Redesigning a nanobody against a Flavobacteriales four helix bundle protein

The target is a four helix bundle protein from Flavobacteriales: MRNDKENIIVNKTFDFALNIIEFSEDLYNANRFPLANQIFKSGTSIGADVREAQNAESKADFIHKLKIAAKKADETEYWLLLYLKSSHLISPND

The starting nanobody, numbered sequentially along the chain, was: QVQLVESGGGLVQAGGSLRLSCAASGSLGRIIHMGWYRQAPGKQRELVAAIPGPAIPVYADSVKGRFTLSRDNAKNTVYLQMNSLKPEDTAVYYCNVGARSDYWGQGTQVTVSS

The two are predicted to dock like this:
């Protein structure tokens, strides 16, 4: 059996979490505190949940834990969309 | 000062492809996001795709699977590969960079004929 691509999803969600930390810090430094906090929490939880799924007790438990991570990914996308669709970008006063 | 140079727009038949690019230069400071918005006549400007920080791209539902956004950090340049174009994609496409301020390009026209 080949090395399972070195746990690609674990590695990718870890790298995503590092990127989310950097982005949330940029938002924090731009005084966007509530959004920065939401993105930080949900975005870093994806990788935590994916890593937890590696210790699943059964195939069904594994799938359930991945579904929890997927919900956090959906939440994170929602926060990012709120940032990107804020009124100063959709309706600029220029 | 900051300059955004957009290129790659034009006229294309439905089903075709275009690649937009936007190069940002000047005293930007730290870039928070880069991306593309579009505006069709008589409609509100809408998000197409953006990269928030170094995170992966976020797409509007209407373009997911057809458009791909990428960024070359060394050149402060963002690219939008638009495949399977539809007449509904016809709009002026604006490059946007969020940094010290929100910077906008002058827009590039994309026209998709049926």
């Amino acid at each position: 059996m080949r090395n399972d691509k070195e746990n690609i999803i674990v590695n990718k969600t870890f790298d995503f979490a590092l990127n989310i930390i950097e982005f949330s810090e940029d938002l924090y430094n731009a005084n966007r505190f509530p959004l920065a906090n939401q993105i930080f929490k949900s975005g870093t939880s994806i990788g935590a949940d994916v890593r937890e799924a590696q210790n699943a007790e059964s195939k069904a438990d594994f799938i359930h834990k991945l579904k929890i991570a997927a919900k956090k990914a959906d939440e994170t996308e929602y926060w990012l969309l709120l940032y990107l669709k804020s009124s100063h970008l959709i309706s600029p006063n220029d | 000062q900051v300059q955004l140079v957009e290129s790659g727009g034009g006229l294309v038949q439905a089903g075709g492809s275009l690649r937009l690019s936007c190069a940002a230069s000047g005293s930007l400071g730290r870039i928070i996001h880069m991306g593309w918005y579009r505006q069709a006549p008589g409609k509100q400007r809408e998000l197409v795709a953006a990269i928030p920080g170094p995170a992966i791209p976020v797409y509007a539902d209407s373009v997911k699977g057809r458009f791909t956004l990428s960024r070359d950090n060394a050149k402060n340049t963002v690219y939008l590969q638009m495949n399977s174009l539809k007449p509904e994609d016809t709009a002026v496409y604006y490059c946007n960079v969020g940094a010290r301020s929100d910077y906008w390009g002058q827009g590039t026209q994309v026209t998709v004929s049926s």

All structures and binding changes described here were computed, and none was checked by measurement.

The first candidate was H33Y+N96I+D102L. The nanobody's His33 had hydrogen bonded to target Tyr83 and rested against Leu84, its Asn96 had grazed target Leu89, and its Asp102 had touched Leu89 and hydrogen bonded to target His88. Predicted affinity was far lower, and no reliable binding pose emerged. Replacing two hydrogen bonding side chains at once may have been too costly.

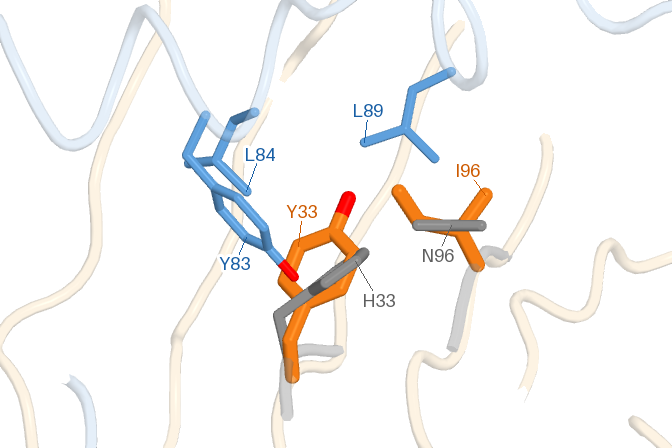
H33Y and N96I overlaid on the earlier pose near Tyr83, Leu84 and Leu89, with old side chains gray, new ones orange and target residues blue. In every panel, a dashed line is a polar contact in that particular model; the discussion ignores those that don't recur across predictions.

P52R+G53A+I56V altered CDR2, where Pro52 had sat against target Phe23 and Leu80, Gly53 had brushed Phe23, and Ile56 had met target Phe16. Predicted affinity fell a long way, again without a trustworthy pose. A charged arginine on this greasy patch is a plausible culprit, though it was never tested alone.

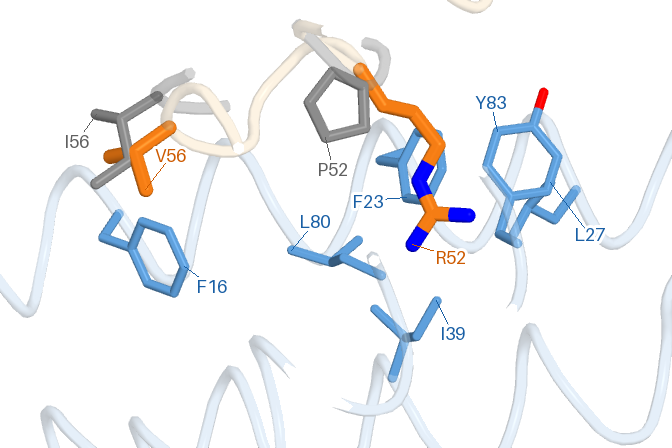
P52R and I56V overlaid on the earlier pose near target Phe16, Phe23 and Leu80.

In A55G+P57I+G98K, only Ala55 had touched the target, lightly, at Phe16 and Asn19. Predicted affinity was about the same. Gly55 kept those light contacts, Ile57 made no steady ones, and Lys98 just reached target Tyr83. These positions seemed peripheral, and the starting design stayed.

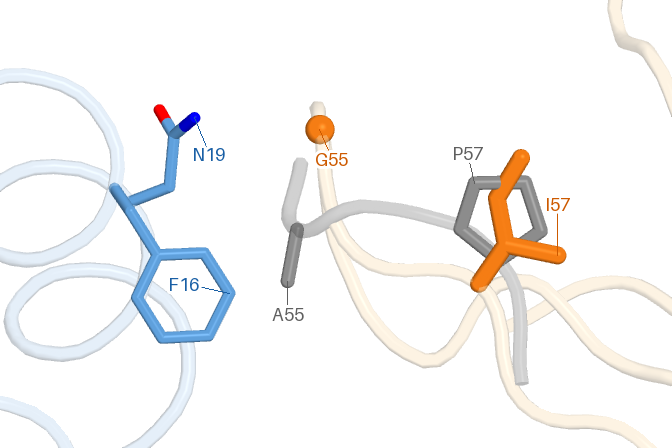
A55G and P57I with target Phe16 and Asn19.

P54N replaced a proline that had lain against target Asn19 and Glu22, with a backbone hydrogen bond to Asn19. Predicted affinity was higher, making this the best design so far. Asn54 kept the hydrogen bond but lost the packing, so the contacts do not explain the gain. The loop may have settled more easily without proline's rigid ring.

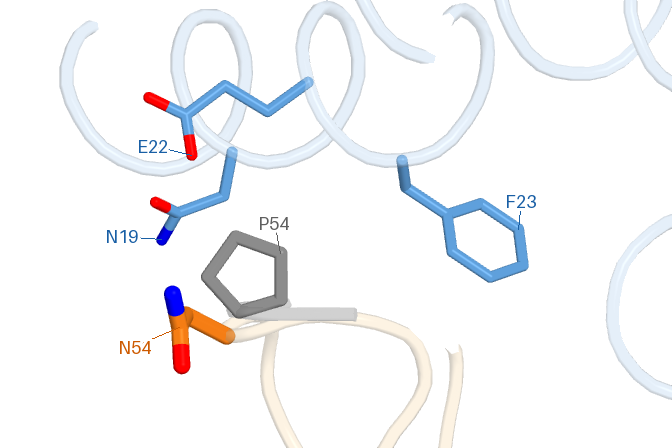
P54N with target Asn19, Glu22 and Phe23.

A50V, made on top of P54N, enlarged an alanine lying against target Leu84. The result was a much lower predicted affinity. Val50 still touched Leu84, but the nanobody's Ile32 lost target Asp26 and its Leu47 lost target Lys85. There was probably too little room for a branched side chain.

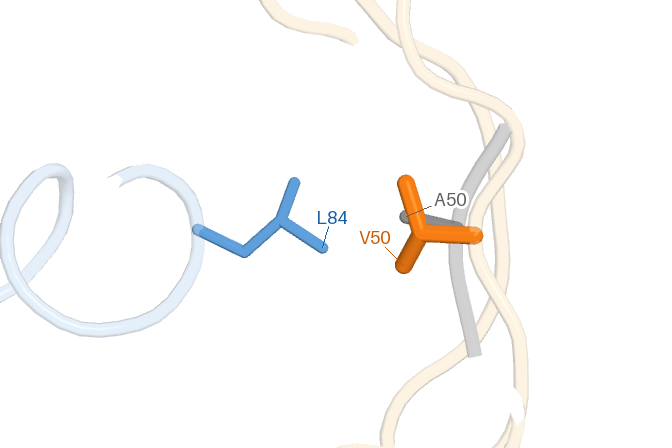
A50V with target Leu84.

Next came I32W+G53R. Ile32, in CDR1, had contacted target Phe23 and Asp26, and Gly53 had skimmed Phe23. Predicted affinity dropped sharply. Trp32 left Phe23 and spread over target Asp26, Leu27, Ala30 and Tyr83, while Arg53 formed salt bridges with target Glu22 and Asp26. These attractive contacts do not account for the loss, although two large residues may have crowded the loops.

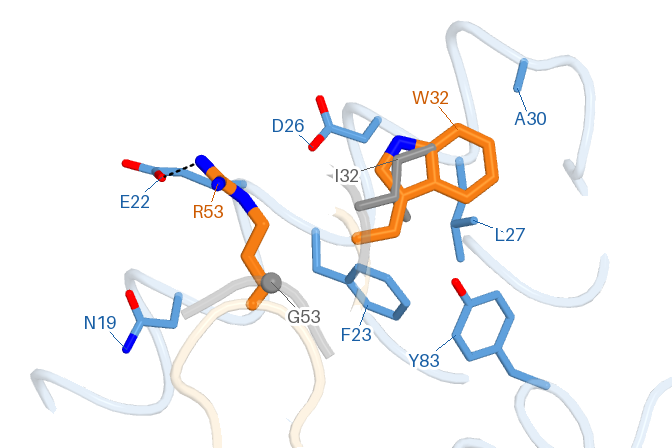
I32W and G53R with target Glu22, Phe23, Asp26, Leu27, Ala30 and Tyr83.

A50L+N54K+N96P changed the alanine against target Leu84, the asparagine bonded to target Asn19, and the asparagine beside target Leu89. Predicted affinity was far lower, with no dependable pose. Leucine may have overfilled position 50, and proline could have disrupted the strand leading into CDR3.

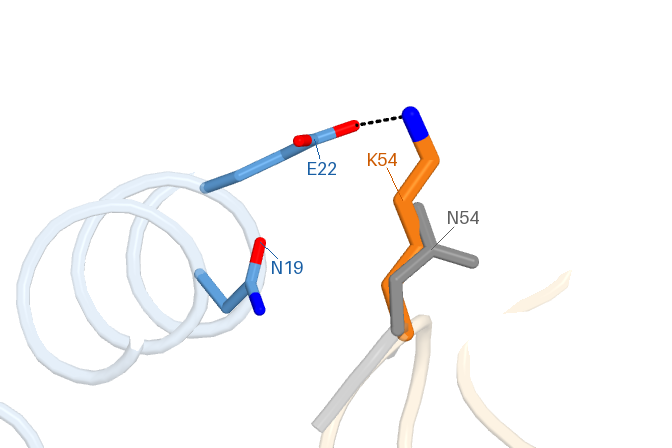
N54K with target Asn19 and Glu22.

In N54G+V58A+R100Y, Asn54 had held target Asn19, Val58 had covered target Leu80, Leu81 and Leu84, and Arg100 had lacked a steady partner. A large fall in predicted affinity followed. Gly54 let go of the target, Ala58 only grazed Leu81 and Leu84, and Tyr100 brushed target Asn29. Uncovering the leucines and losing the hydrogen bond could both have contributed.

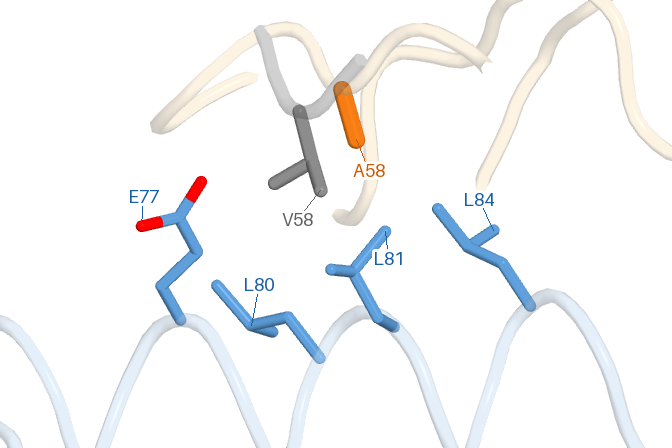
V58A with target Glu77, Leu80, Leu81 and Leu84.

N54H swapped the asparagine whose backbone bonded to target Asn19. Predicted affinity hardly moved, and the P54N design stayed. His54 made the same bond, which, coming from the backbone, presumably did not require asparagine.

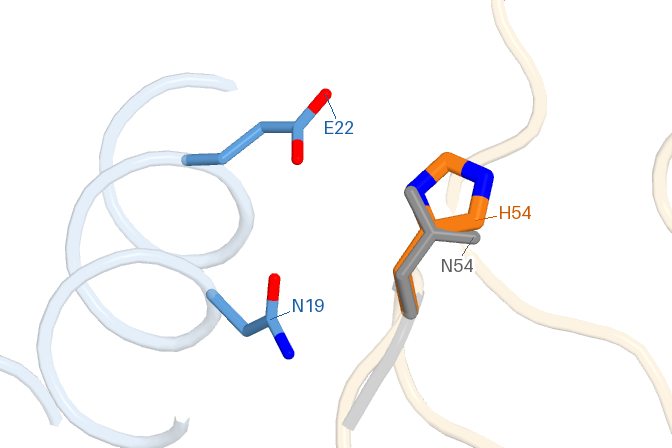
N54H with target Asn19 and Glu22.

I32E put an acid in place of the isoleucine against target Phe23 and Asp26. Predicted affinity came out much lower. Glu32 left both and hydrogen bonded to target Tyr83. A negative charge probably sat poorly between an aromatic ring and the acidic Asp26.

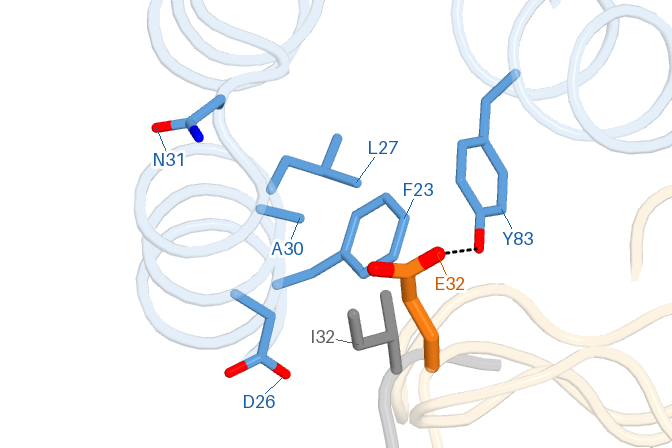
I32E with target Phe23, Asp26 and Tyr83.

P52M+N54K changed the proline on target Phe23 and Leu80 and the asparagine bonded to target Asn19. This time predicted affinity was higher, and the candidate became the best design so far. The pose shifted. Met52 reached target Leu84 as well, Lys54 gave up the hydrogen bond and approached target Glu22, and the nanobody's Ile56 gained target Asn19 and Ile20. Fuller coverage of the hydrophobic patch and a positive charge near an acid may both have helped.

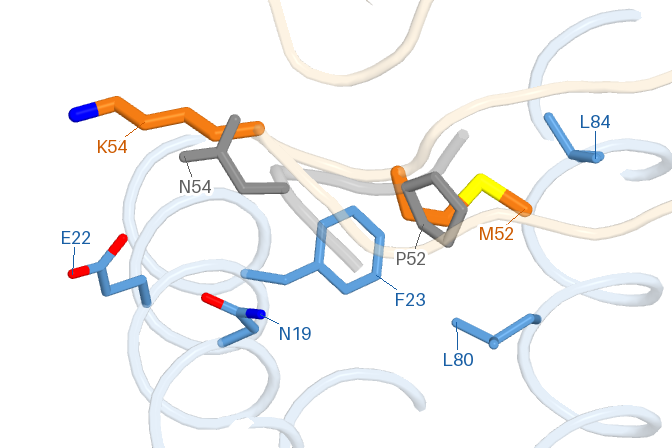
P52M and N54K with target Asn19, Glu22, Phe23, Leu80 and Leu84.

M52F+S101R+D102S built on that design. Met52 had spanned target Phe23, Leu80 and Leu84, Ser101 had made no steady contact, and Asp102 had hydrogen bonded to target His88. Predicted affinity was lower. Phe52 added target Tyr83, but the nanobody's His33 lost its bond to that tyrosine, Ser102 lost the bond to His88, and Arg101 found no partner. The missing hydrogen bonds may have outweighed the extra packing.

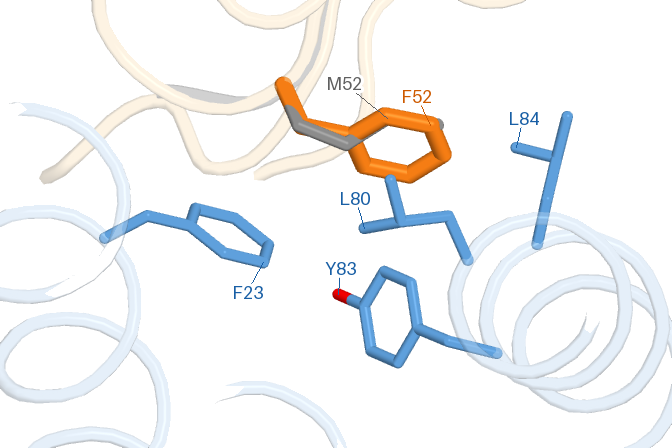
M52F with target Phe23, Leu80, Tyr83 and Leu84.

M52P+S101R restored proline where methionine had covered target Phe23, Leu80 and Leu84, and again replaced the unengaged Ser101. Predicted affinity declined. The pose moved, Pro52 fell short of Leu84, and the nanobody's Tyr37 lost target His88. This suggested that the longer side chain at 52 mattered, although Arg101, still without a partner, could share the blame.

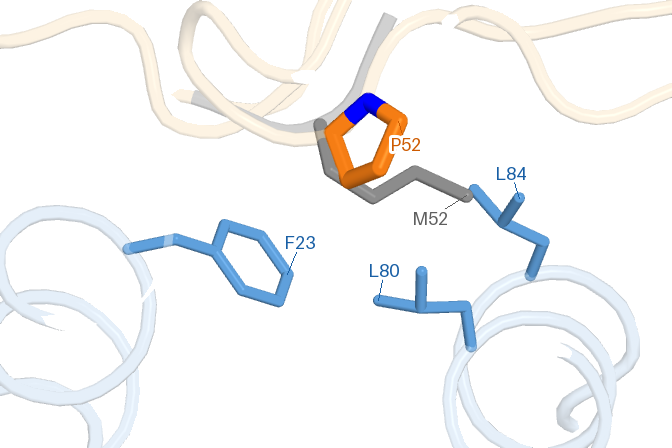
M52P with target Phe23, Leu80 and Leu84.

V58I lengthened a valine that now rested only on target Leu80. Predicted affinity was essentially unchanged, so the change was not kept. Ile58 also touched just Leu80, its extra carbon apparently finding little to do.

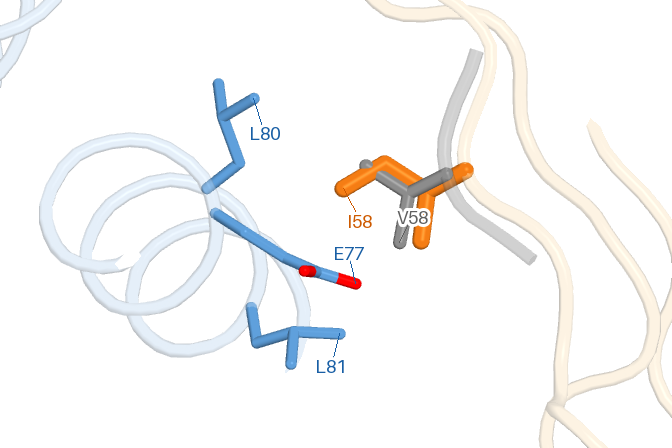
V58I with target Glu77, Leu80 and Leu81.

For I32Y+A50S+D102E, the old contacts were Ile32 with target Phe23 and Tyr83, Ala50 with target Leu84, and Asp102 with target His88. Predicted affinity stayed level, and none of the three was adopted. Tyr32 moved to target Asp26 and Ala30, Ser50 stayed on Leu84, and Glu102 kept the His88 bond while reaching target Ser87 and Ser91. Keeping 50 small and 102 acidic probably preserved the fit, and an aromatic ring at 32 was tolerable in this company.

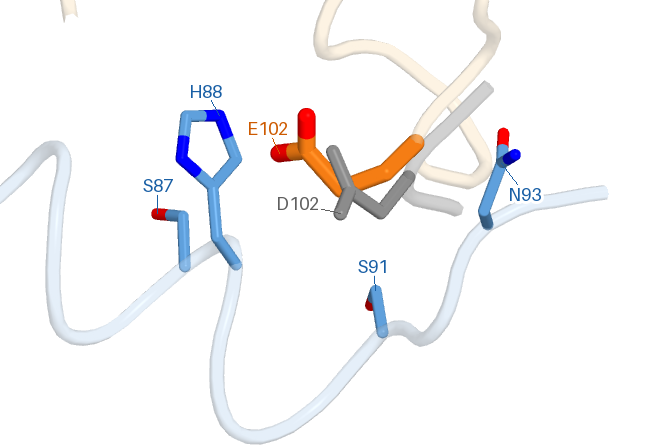
D102E with target Ser87, His88 and Ser91.

A50Y+A55R enlarged two alanines, one against target Leu84 and one just touching target Asn19. Predicted affinity was far lower. Arg55 leaned on Asn19, and Tyr50 extended to target His88, which lost its contact with the nanobody's Asp102 and bonded to its Asn96 instead. Bulk at 50 again looked like the problem.

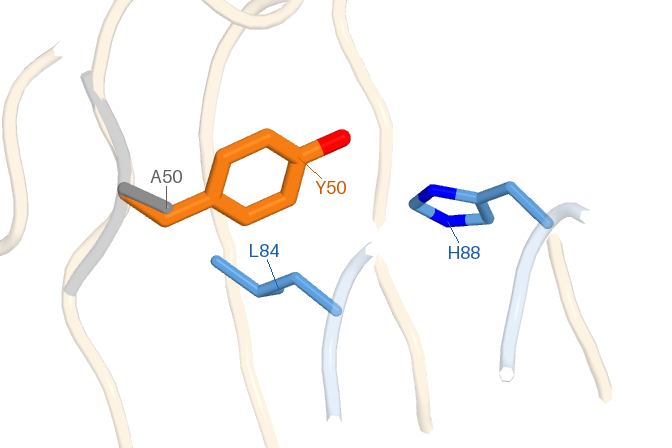
A50Y with target Leu84 and His88.

M52F+P57I+V58I changed the methionine on target Phe23, Leu80 and Leu84, a proline with no steady contact, and the valine on Leu80. Predicted affinity rose, and all three changes were kept. Phe52 added target Tyr83, Ile58 now spanned target Glu77, Leu80 and Leu81, and Ile57 remained unengaged. The nanobody's Ser101 gained a hydrogen bond to target Ser91, while its Lys64 lost a salt bridge to Glu77. Since V58I alone had been neutral and Phe52 had appeared in a weaker candidate, the gain may have depended on the combination, with Ser101 and Asp102 left intact.

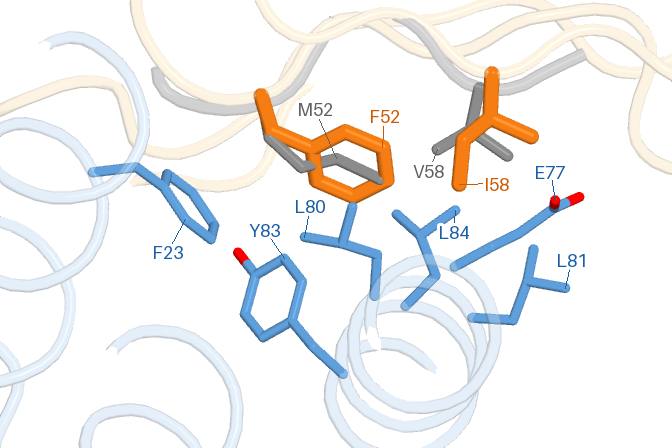
M52F and V58I with target Phe23, Glu77, Leu80, Leu81, Tyr83 and Leu84.

That candidate was the best overall. It differed from the start by P52F+P54K+P57I+V58I and had a much higher predicted affinity and a confidently modelled interface. Its sequence was: QVQLVESGGGLVQAGGSLRLSCAASGSLGRIIHMGWYRQAPGKQRELVAAIFGKAIIIYADSVKGRFTLSRDNAKNTVYLQMNSLKPEDTAVYYCNVGARSDYWGQGTQVTVSS

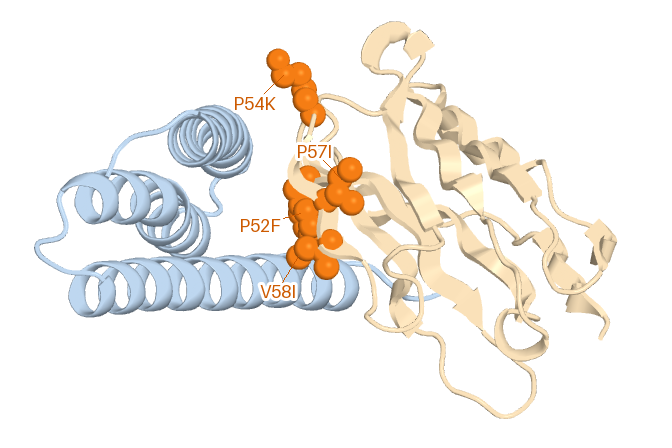
The final complex, with the target pale blue, the nanobody pale orange and the changed side chains as orange spheres.

The predictions favor a binder that covers the target's hydrophobic patch of Phe23, Leu80, Leu81, Tyr83 and Leu84. On the nanobody, that meant phenylalanine or methionine at 52, isoleucine or valine at 58, and isoleucine at 32, with Ile56 extending the cover to target Phe16 and Ile20. Around the patch, the favored design had polar partners: His33 for target Tyr83, Tyr37 and an acid at 102 for target His88, Ser101 for target Ser91, and Arg30, Lys54 and Arg45 for target Asp26, Glu22 and Asp94, respectively.

The predictions also favor keeping position 50 as small as alanine or serine, and avoiding glutamate at 32 and proline at 54. Arginine at 52, 53 or 101, tryptophan at 32 and alanine at 58 deserve caution, though each was seen only alongside other changes.